Shaping a minibinder for the phosphatase NudJ

A tyrosine projects from a helix of NudJ, a phosphatase from Gammaproteobacteria, offering both an aromatic ring and a hydroxyl group. The site around it includes strands, loops and several arginines.

Target sequence: MRFLPHVTVATIVEHQSRFLMVEEKRDGRIVLNQPAGHLEANETLLQAATRETLEETGWHVELQTVIGIYLFQAANGETYQRVCFSAKPTSHDADRPLDEGIIRARWMSLDEIVDNSAQLRSYLVADCIRDHLNKPHYSLDLIR

Starting minibinder, 90 residues: MSKEEKLRELERKAEKLKEKIQEFLLELHEYIKDDDVFFLAPNNYRNGEEALEHAKFFLAAIKARYYKKLPENLKKKFEEIEKEYKEILK

The predicted pose of the binder on its target:
Amino acid sequence: MRFLPHVTVATIVEHQSRFLMVEEKRDGRIVLNQPAGHLEANETLLQAATRETLEETGWHVELQTVIGIYLFQAANGETYQRVCFSAKPTSHDADRPLDEGIIRARWMSLDEIVDNSAQLRSYLVADCIRDHLNKPHYSLDLIR
Amino acid sequence: MSKEEKLRELERKAEKLKEKIQEFLLELHEYIKDDDVFFLAPNNYRNGEEALEHAKFFLAAIKARYYKKLPENLKKKFEEIEKEYKEILK
Repeated sequence: MRFLPHVTVATIVEHQSRFLMVEEKRDGRIVLNQPAGHLEANETLLQAATRETLEETGWHVELQTVIGIYLFQAANGETYQRVCFSAKPTSHDADRPLDEGIIRARWMSLDEIVDNSAQLRSYLVADCIRDHLNKPHYSLDLIR
Repeated sequence: MSKEEKLRELERKAEKLKEKIQEFLLELHEYIKDDDVFFLAPNNYRNGEEALEHAKFFLAAIKARYYKKLPENLKKKFEEIEKEYKEILK
């Protein structure tokens, strides 16, 4: 049996010093994440990132950079590879229904994210934001 | 104790704490039945200091989301992890 980790994408969408976050209801609690999801069949990582952002937030985006590639091991032994992008918003389909379980998409300042850090889905969500702000970005040419 | 020995001891304590956190999350899952709890685990840290930041996040997340509704045995286990974390910081 081959080891088959989850391949996922996430997108940090920044506008006017605010970050697009997804509020999801899990077990009666609010959980915060970047727009994120699995790579699906017959799409590139870039296509997955723009698709998940649209599906979860209603925002069309233009990808700008690769922030990083992360490996995360959940406590049950499942492994997730997250490819994280930066993007700028281009337009909002405000009437688009969001995926089931998503309460809303919201623009949060860094201070708001820090004040609500206990609601982040994982520490990786915070790592991605810190890397976006504090570390070099990479060209989208890294991704084929 | 040399600086190198102190760093090795910190990493050992942090790894032990990670193991306790992982066990707690497996037990928590038996009550909550939502795999999302597994994302609270300390993970892929490069050193003991980073591992403690992951543990701090775990503590804050459990306190905010679950603590009041935990059965007594899990409250005690969480409190032991919290106490151990604080002692490592000293």

All structures and binding effects here are computed, not measured. Each round alters the working design, the best binder so far, and changes carry forward only where stated.

Problem: How does H54R look for binding?

Solution: Promising: predicted binding improves. On the binder's third helix, His54 rests against target Tyr123. Arginine keeps that contact, hydrogen-bonds to the tyrosine and forms a salt bridge with target Asp127, so its reach and polar tip probably help. Binder Gln22 also engages target Ala75. H54R joins the working design.

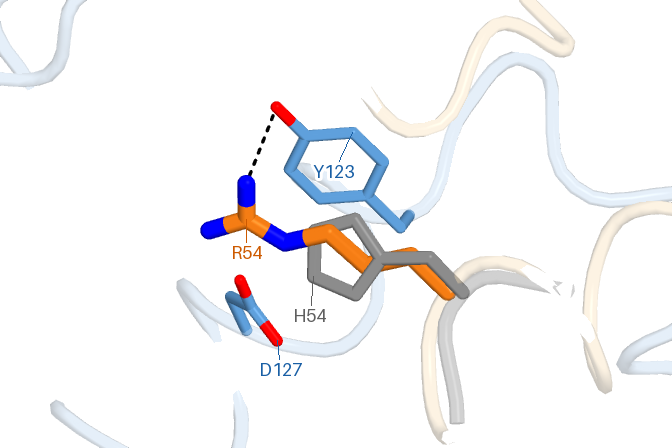
H54R beside target Tyr123 and Asp127, with the old side chain gray, the new one orange and target residues blue. Each close-up shows one of several predicted models, with close polar atoms joined by dashes; a bond that most other predictions lack is treated as absent in the text.

Problem: Should the D36E variant bind worse than the working design?

Solution: No, it is predicted to bind about the same. In the binder's second helix, Asp36 touches target Arg26 and pairs with target Arg121. The longer glutamate forms salt bridges with both, without evident benefit.

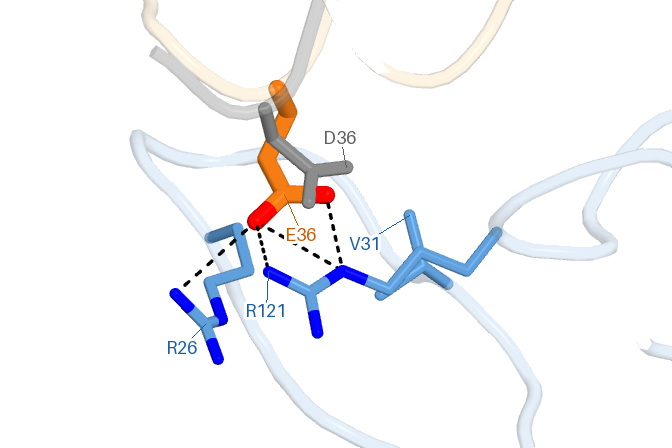
D36E with target Arg26, Val31 and Arg121.

Problem: Does N44Q make this a better binder?

Solution: No, a worse one, by prediction. This loop residue trades a hydrogen bond to the target's Leu71 backbone for contact with target Gln73. Binder Gln22, Leu25 and Phe38 all lose interactions with target Ala75, which may be the greater cost.

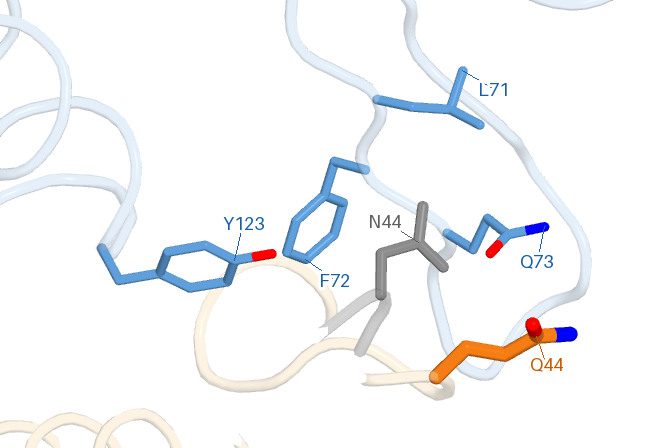
N44Q with target Leu71, Phe72, Gln73 and Tyr123.

Problem: How is binding affected by A41V?

Solution: Negatively, in the model. The binder's loop residue Ala41 fits against target Ala75, whereas valine only grazes target Phe72 and Tyr123. Binder Phe38 loses its backbone hydrogen bond to that alanine, suggesting that the branched side chain disturbs a close fit.

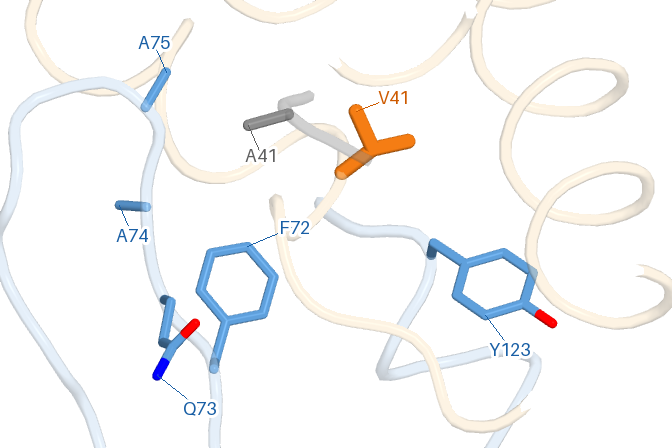
A41V with target Phe72, Ala75 and Tyr123.

Problem: Could V37A cost the binder some of its grip?

Solution: No, the predicted grip stays as before. Neither side chain at this second-helix position makes lasting contact with the target.

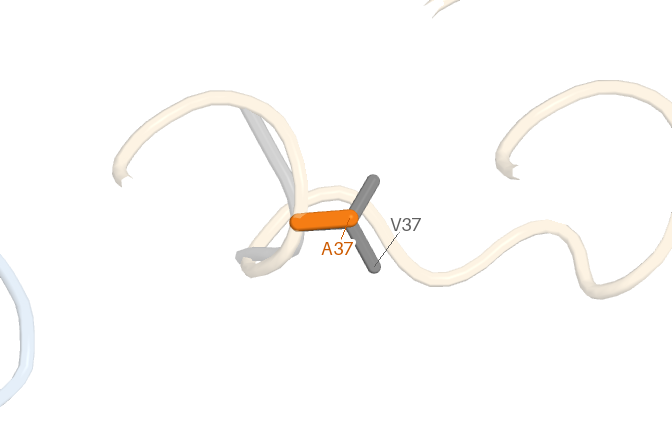
V37A, with no target residue near enough to draw.

Problem: How do Q22K, F39I and R54K look together?

Solution: Poor; predicted binding deteriorates sharply. In the binder, first-helix Lys22 loses the hydrogen bond to target Ala75, and second-helix Ile39 keeps target Phe72 and Arg121 but misses Tyr80. Binder Lys54 touches target Tyr123 without arginine's polar bonds. The blame cannot be divided among them.

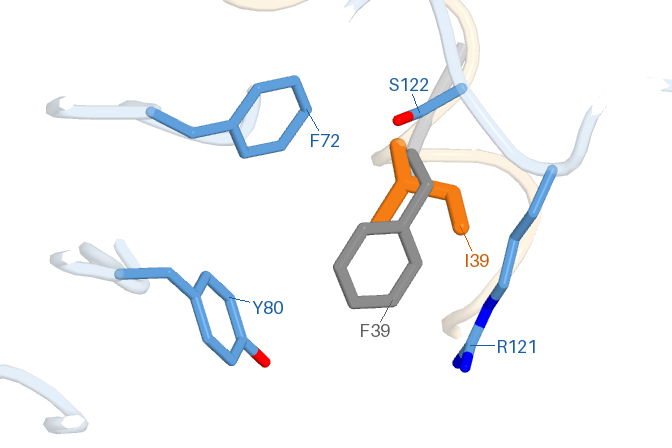
F39I with target Phe72, Tyr80, Arg121 and Ser122.

Problem: Should the P42K variant bind worse than the working design?

Solution: Yes, far worse, by prediction. Binder Pro42 only brushes target Tyr123, and the variant cannot be placed reliably, so contacts do not explain the drop. Proline's rigidity may help shape its loop.

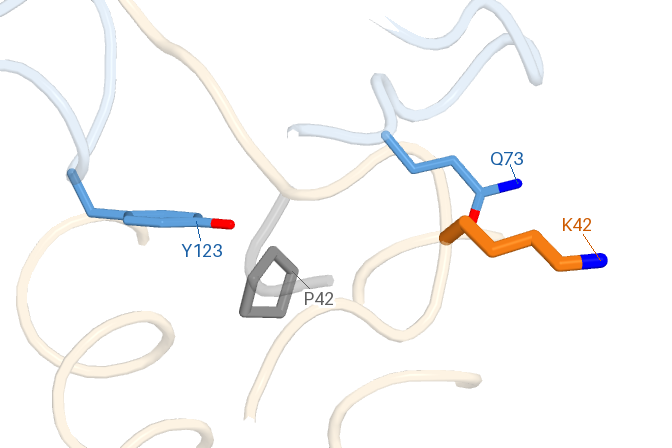
P42K laid onto the earlier design's pose, near target Gln73 and Tyr123.

Problem: Do L25N, R54Q and F57L make this a better binder?

Solution: No, the model makes it much worse and finds no dependable placement. Binder Leu25, in the first helix, normally meets target Ala75, while third-helix Arg54 and Phe57 share target Tyr123. Losing nonpolar surface, charge or an aromatic ring could each contribute.

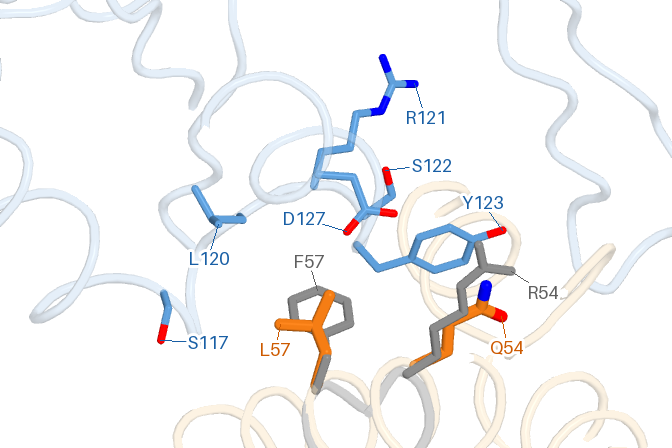
F57L and R54Q laid onto the earlier design's pose, near target Leu120, Ser122, Tyr123 and Asp127.

Problem: How is binding affected by F38Y, L40I and A61E?

Solution: Very negatively, by prediction, leaving the bound arrangement uncertain. Binder Phe38, in the second helix, normally lies against target Ala75 and Asn76, while binder Leu40 and Ala61 skim target Arg121 and Ala118, respectively. A larger, charged residue at third-helix position 61 might fit badly, but it is not tested alone.

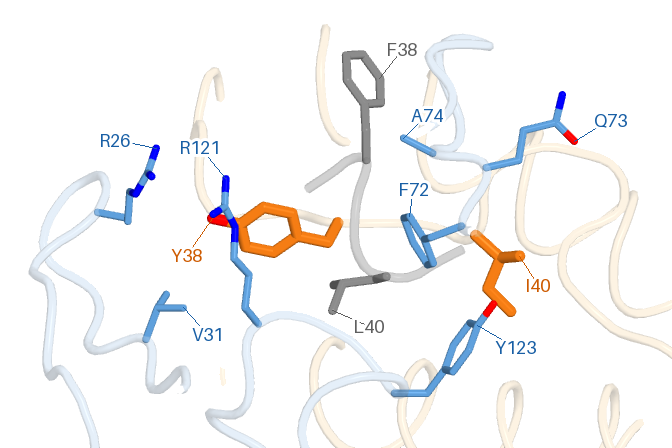
F38Y and L40I laid onto the earlier design's pose, near target Phe72, Ala74 and Arg121.

Problem: Could D34L, R54I and R65Y cost the binder some grip?

Solution: Yes, the predicted grip loosens greatly, and the binder shifts. Its loop residue 34 loses faint contact with target Arg26 and Asp27, and its Ile54 cannot hydrogen-bond to target Tyr123. In its third helix, Tyr65 bonds to the target backbone at Ile30, where Arg65 uses Leu120. The altered polar contacts may jointly unseat it.

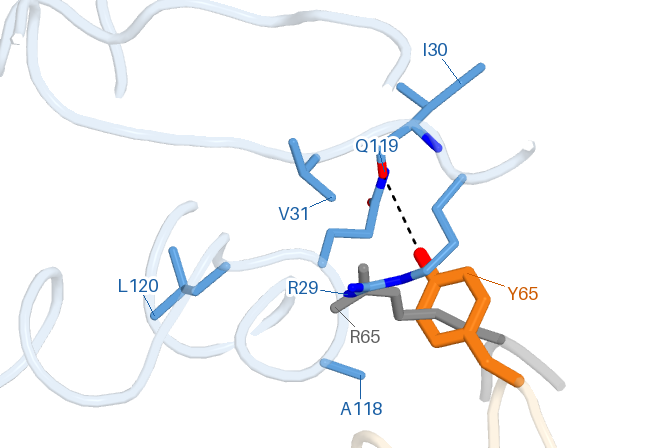
R65Y with target Arg29, Ile30, Gln119 and Leu120.

Problem: How do F38Y, F39W and N44L look for binding?

Solution: Unremarkable, with predicted binding about unchanged. Both new aromatics keep their predecessors' contacts, and binder Leu44 lies against target Leu71 and Gln73 in place of a hydrogen bond. That bond seems dispensable here, as does the salt bridge from binder Arg54 to target Asp127, which also disappears.

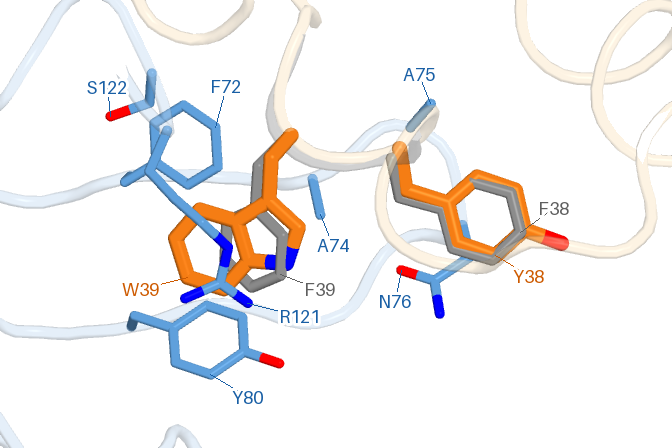
F38Y and F39W with target Phe72, Ala75, Asn76, Tyr80 and Arg121.

Problem: Should the F57V variant bind worse than the working design?

Solution: Yes, it is expected to bind far worse. Binder Phe57 spans target Leu120, Ser122 and Tyr123, but valine reaches only the tyrosine. Binder Arg65 also loses its bond to the target's Leu120 backbone. The broad ring appears to support this whole patch.

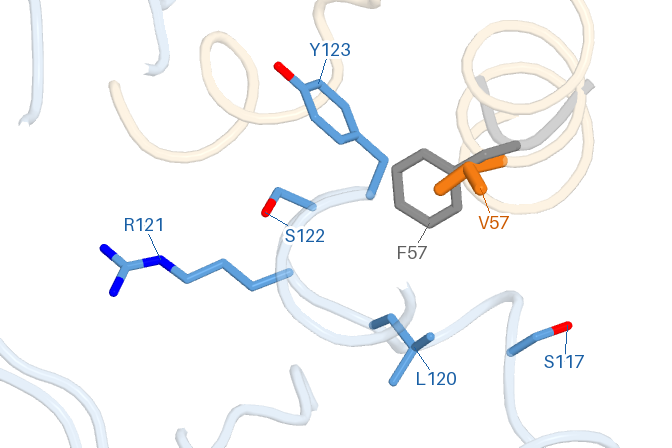
F57V with target Leu120, Ser122 and Tyr123.

Problem: Do L25Q, F39M and F57Y make this a better binder?

Solution: No, a much worse one in the model. Binder Gln25 still meets target Ala75, but Met39 loses target Tyr80, and Tyr57 loses target Leu120 and Ser122. That patch may have no room for a hydroxyl, though the combined changes leave the cause open.

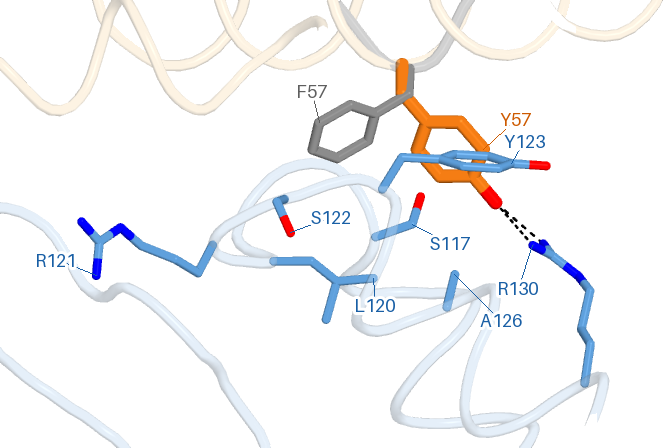
F57Y with target Leu120, Ser122 and Tyr123.

Problem: How is binding affected by F39G?

Solution: Very negatively, by prediction. Binder Phe39 nestles among target Phe72, Tyr80 and Arg121, where a ring suits both the aromatic neighbors and arginine's flat tip. Glycine makes only glancing contact, probably leaving that space unfilled.

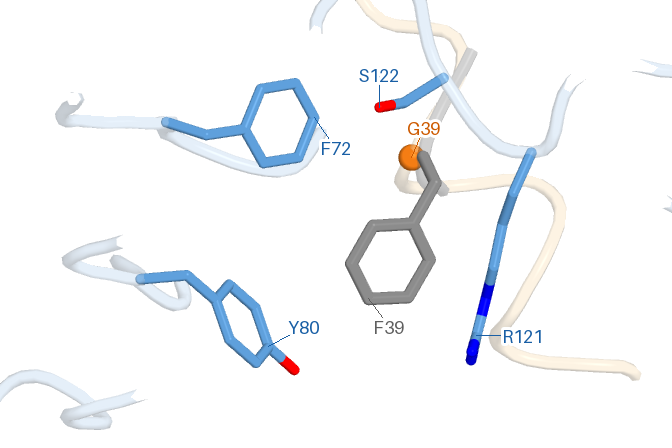
F39G with target Phe72, Tyr80, Arg121 and Ser122.

Problem: Could D36E, N43G and K69E cost the binder some grip?

Solution: No, the predicted grip tightens. Binder Glu36 adds a salt bridge to target Arg26, and third-helix Glu69 pairs with target Arg29 where lysine has no steady partner. The binder's Gly43 gives up hydrogen bonds with target Gln73 and Tyr123, but its loop neighbor Asn44 now bonds to that glutamine. Since D36E alone is neutral, the gain probably needs the charge reversal, the more flexible loop or both. All three changes join the working design.

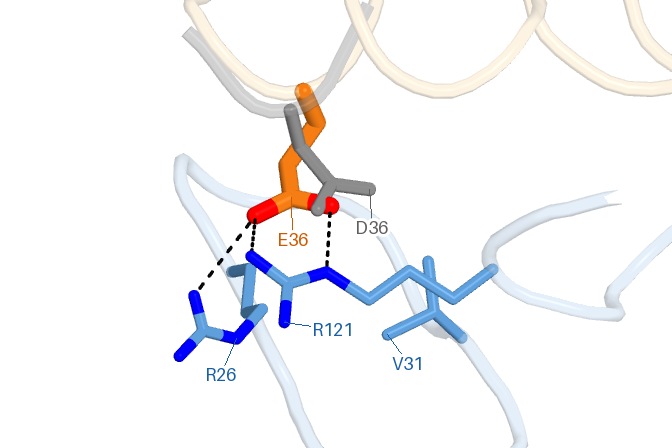
D36E with target Arg26, Val31 and Arg121.

Problem: How do L25M, E36R and F39Y look for binding?

Solution: Poor; computed binding deteriorates greatly. Binder Met25 keeps contact with target Ala75, and Tyr39 adds a hydrogen bond to target Tyr80. Binder Arg36, however, forfeits the salt bridges to target Arg26 and Arg121 and brings positive charge beside the former. Repulsion is a plausible, unisolated cause.

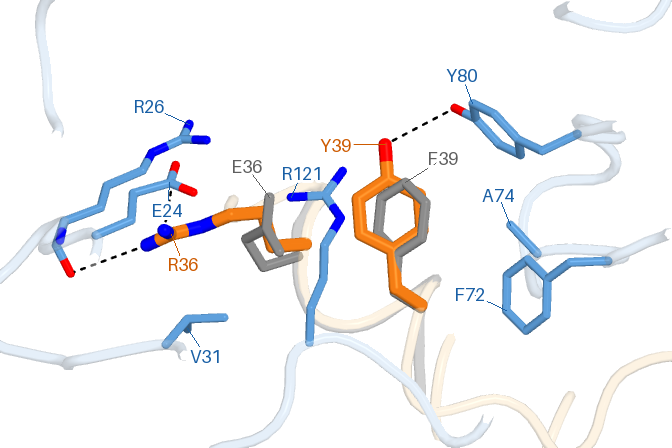
F39Y and E36R with target Arg26, Phe72, Tyr80 and Arg121.

Problem: Should the variant with E36Y, F39Y and E69D bind worse than the working design?

Solution: No, about the same, by prediction. Binder Tyr36 replaces salt bridges with packing against target Glu24, Arg26, Val31 and Arg121 and a hydrogen bond to that glutamate, perhaps an even trade. Binder Asp69 still pairs with target Arg29. Binder Tyr39 again bonds to target Tyr80, and its tolerance here makes it a less likely culprit in the previous round.

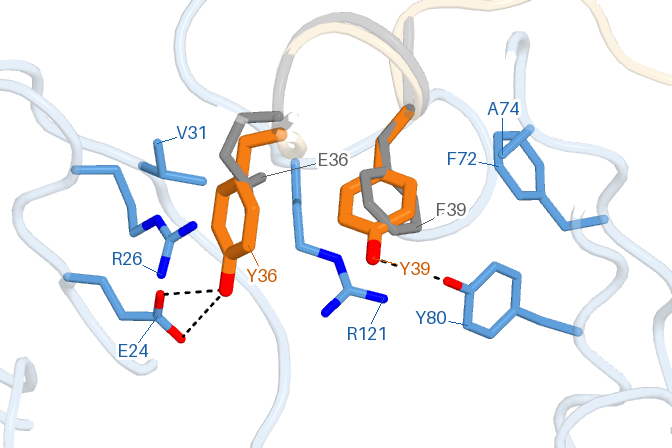
F39Y and E36Y with target Glu24, Arg26, Val31, Tyr80 and Arg121.

Problem: Does Y66F make this a better binder?

Solution: No, it is predicted to be much the same. Either ring on the binder's third helix leans against target Arg29, so the hydroxyl seems unnecessary.

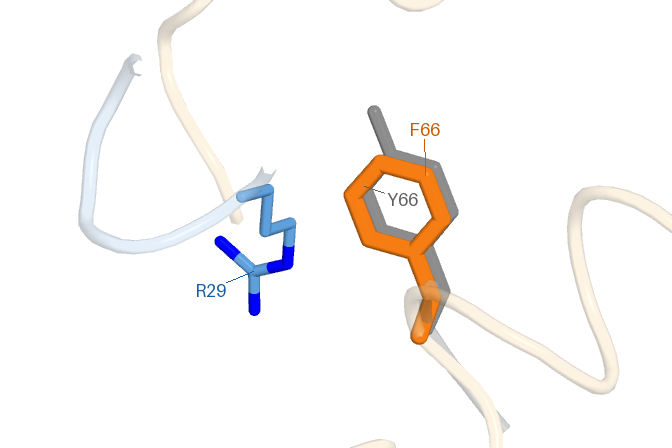
Y66F with target Arg29.

Problem: How is binding affected by F39W, A41Q and R65Y?

Solution: Very negatively, in the model. Binder Trp39 retains phenylalanine's partners, but Gln41 leaves target Ala75 for target Phe72 and Gln73. Binder Tyr65 exchanges hydrogen bonds to the target backbone at Ala118 and Leu120 for bonding at Ile30. Because an earlier combination tolerates F39W, suspicion falls on the other changes.

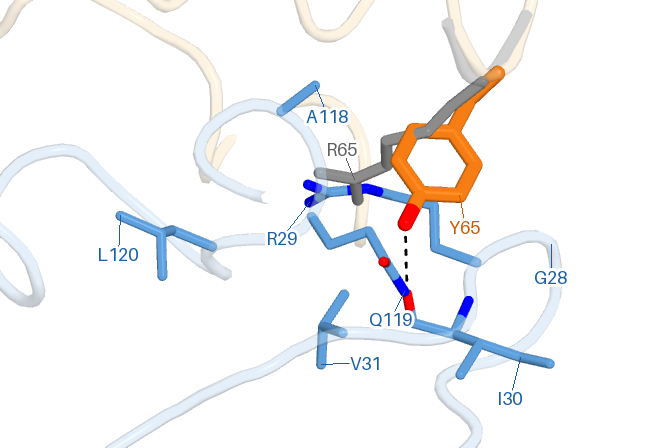
R65Y with target Arg29, Ile30, Ala118 and Leu120.

The best design overall carries D36E, N43G, H54R and K69E, and is predicted to bind far better than the starting binder.

Final sequence: MSKEEKLRELERKAEKLKEKIQEFLLELHEYIKDDEVFFLAPGNYRNGEEALERAKFFLAAIKARYYKELPENLKKKFEEIEKEYKEILK

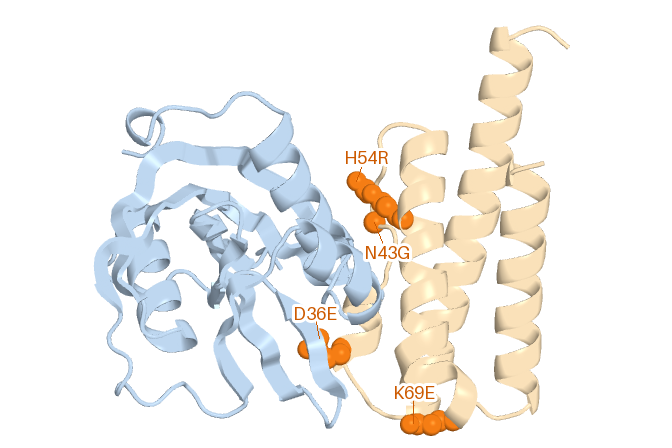
The final complex, with the target pale blue, the binder pale orange and side chains that differ from the start as orange spheres.

The predictions favor a binder with aromatic anchors at positions 39 and 57. Position 39 needs a ring among target Phe72, Tyr80 and Arg121: phenylalanine serves, and tyrosine or tryptophan is tolerated in some combinations. Position 57 does best with phenylalanine across target Leu120, Ser122 and Tyr123.

Around these anchors, the models favor arginine at binder position 54, hydrogen-bonded to target Tyr123, and at 65, reaching the target backbone near Leu120. Acidic residues at binder positions 36 and 69 complement target Arg26, Arg121 and Arg29, although tyrosine can stand in at 36. The evidence for positions 65 and 69 comes only from combined changes.

The predictions also favor keeping the binder's small Ala41, its rigid Pro42 and the backbone hydrogen bond from its Phe38 to target Ala75, whose loss repeatedly accompanies weaker computed binding. They argue against shrinking either anchor, adding bulk at position 41 or turning a positive charge toward target Arg26.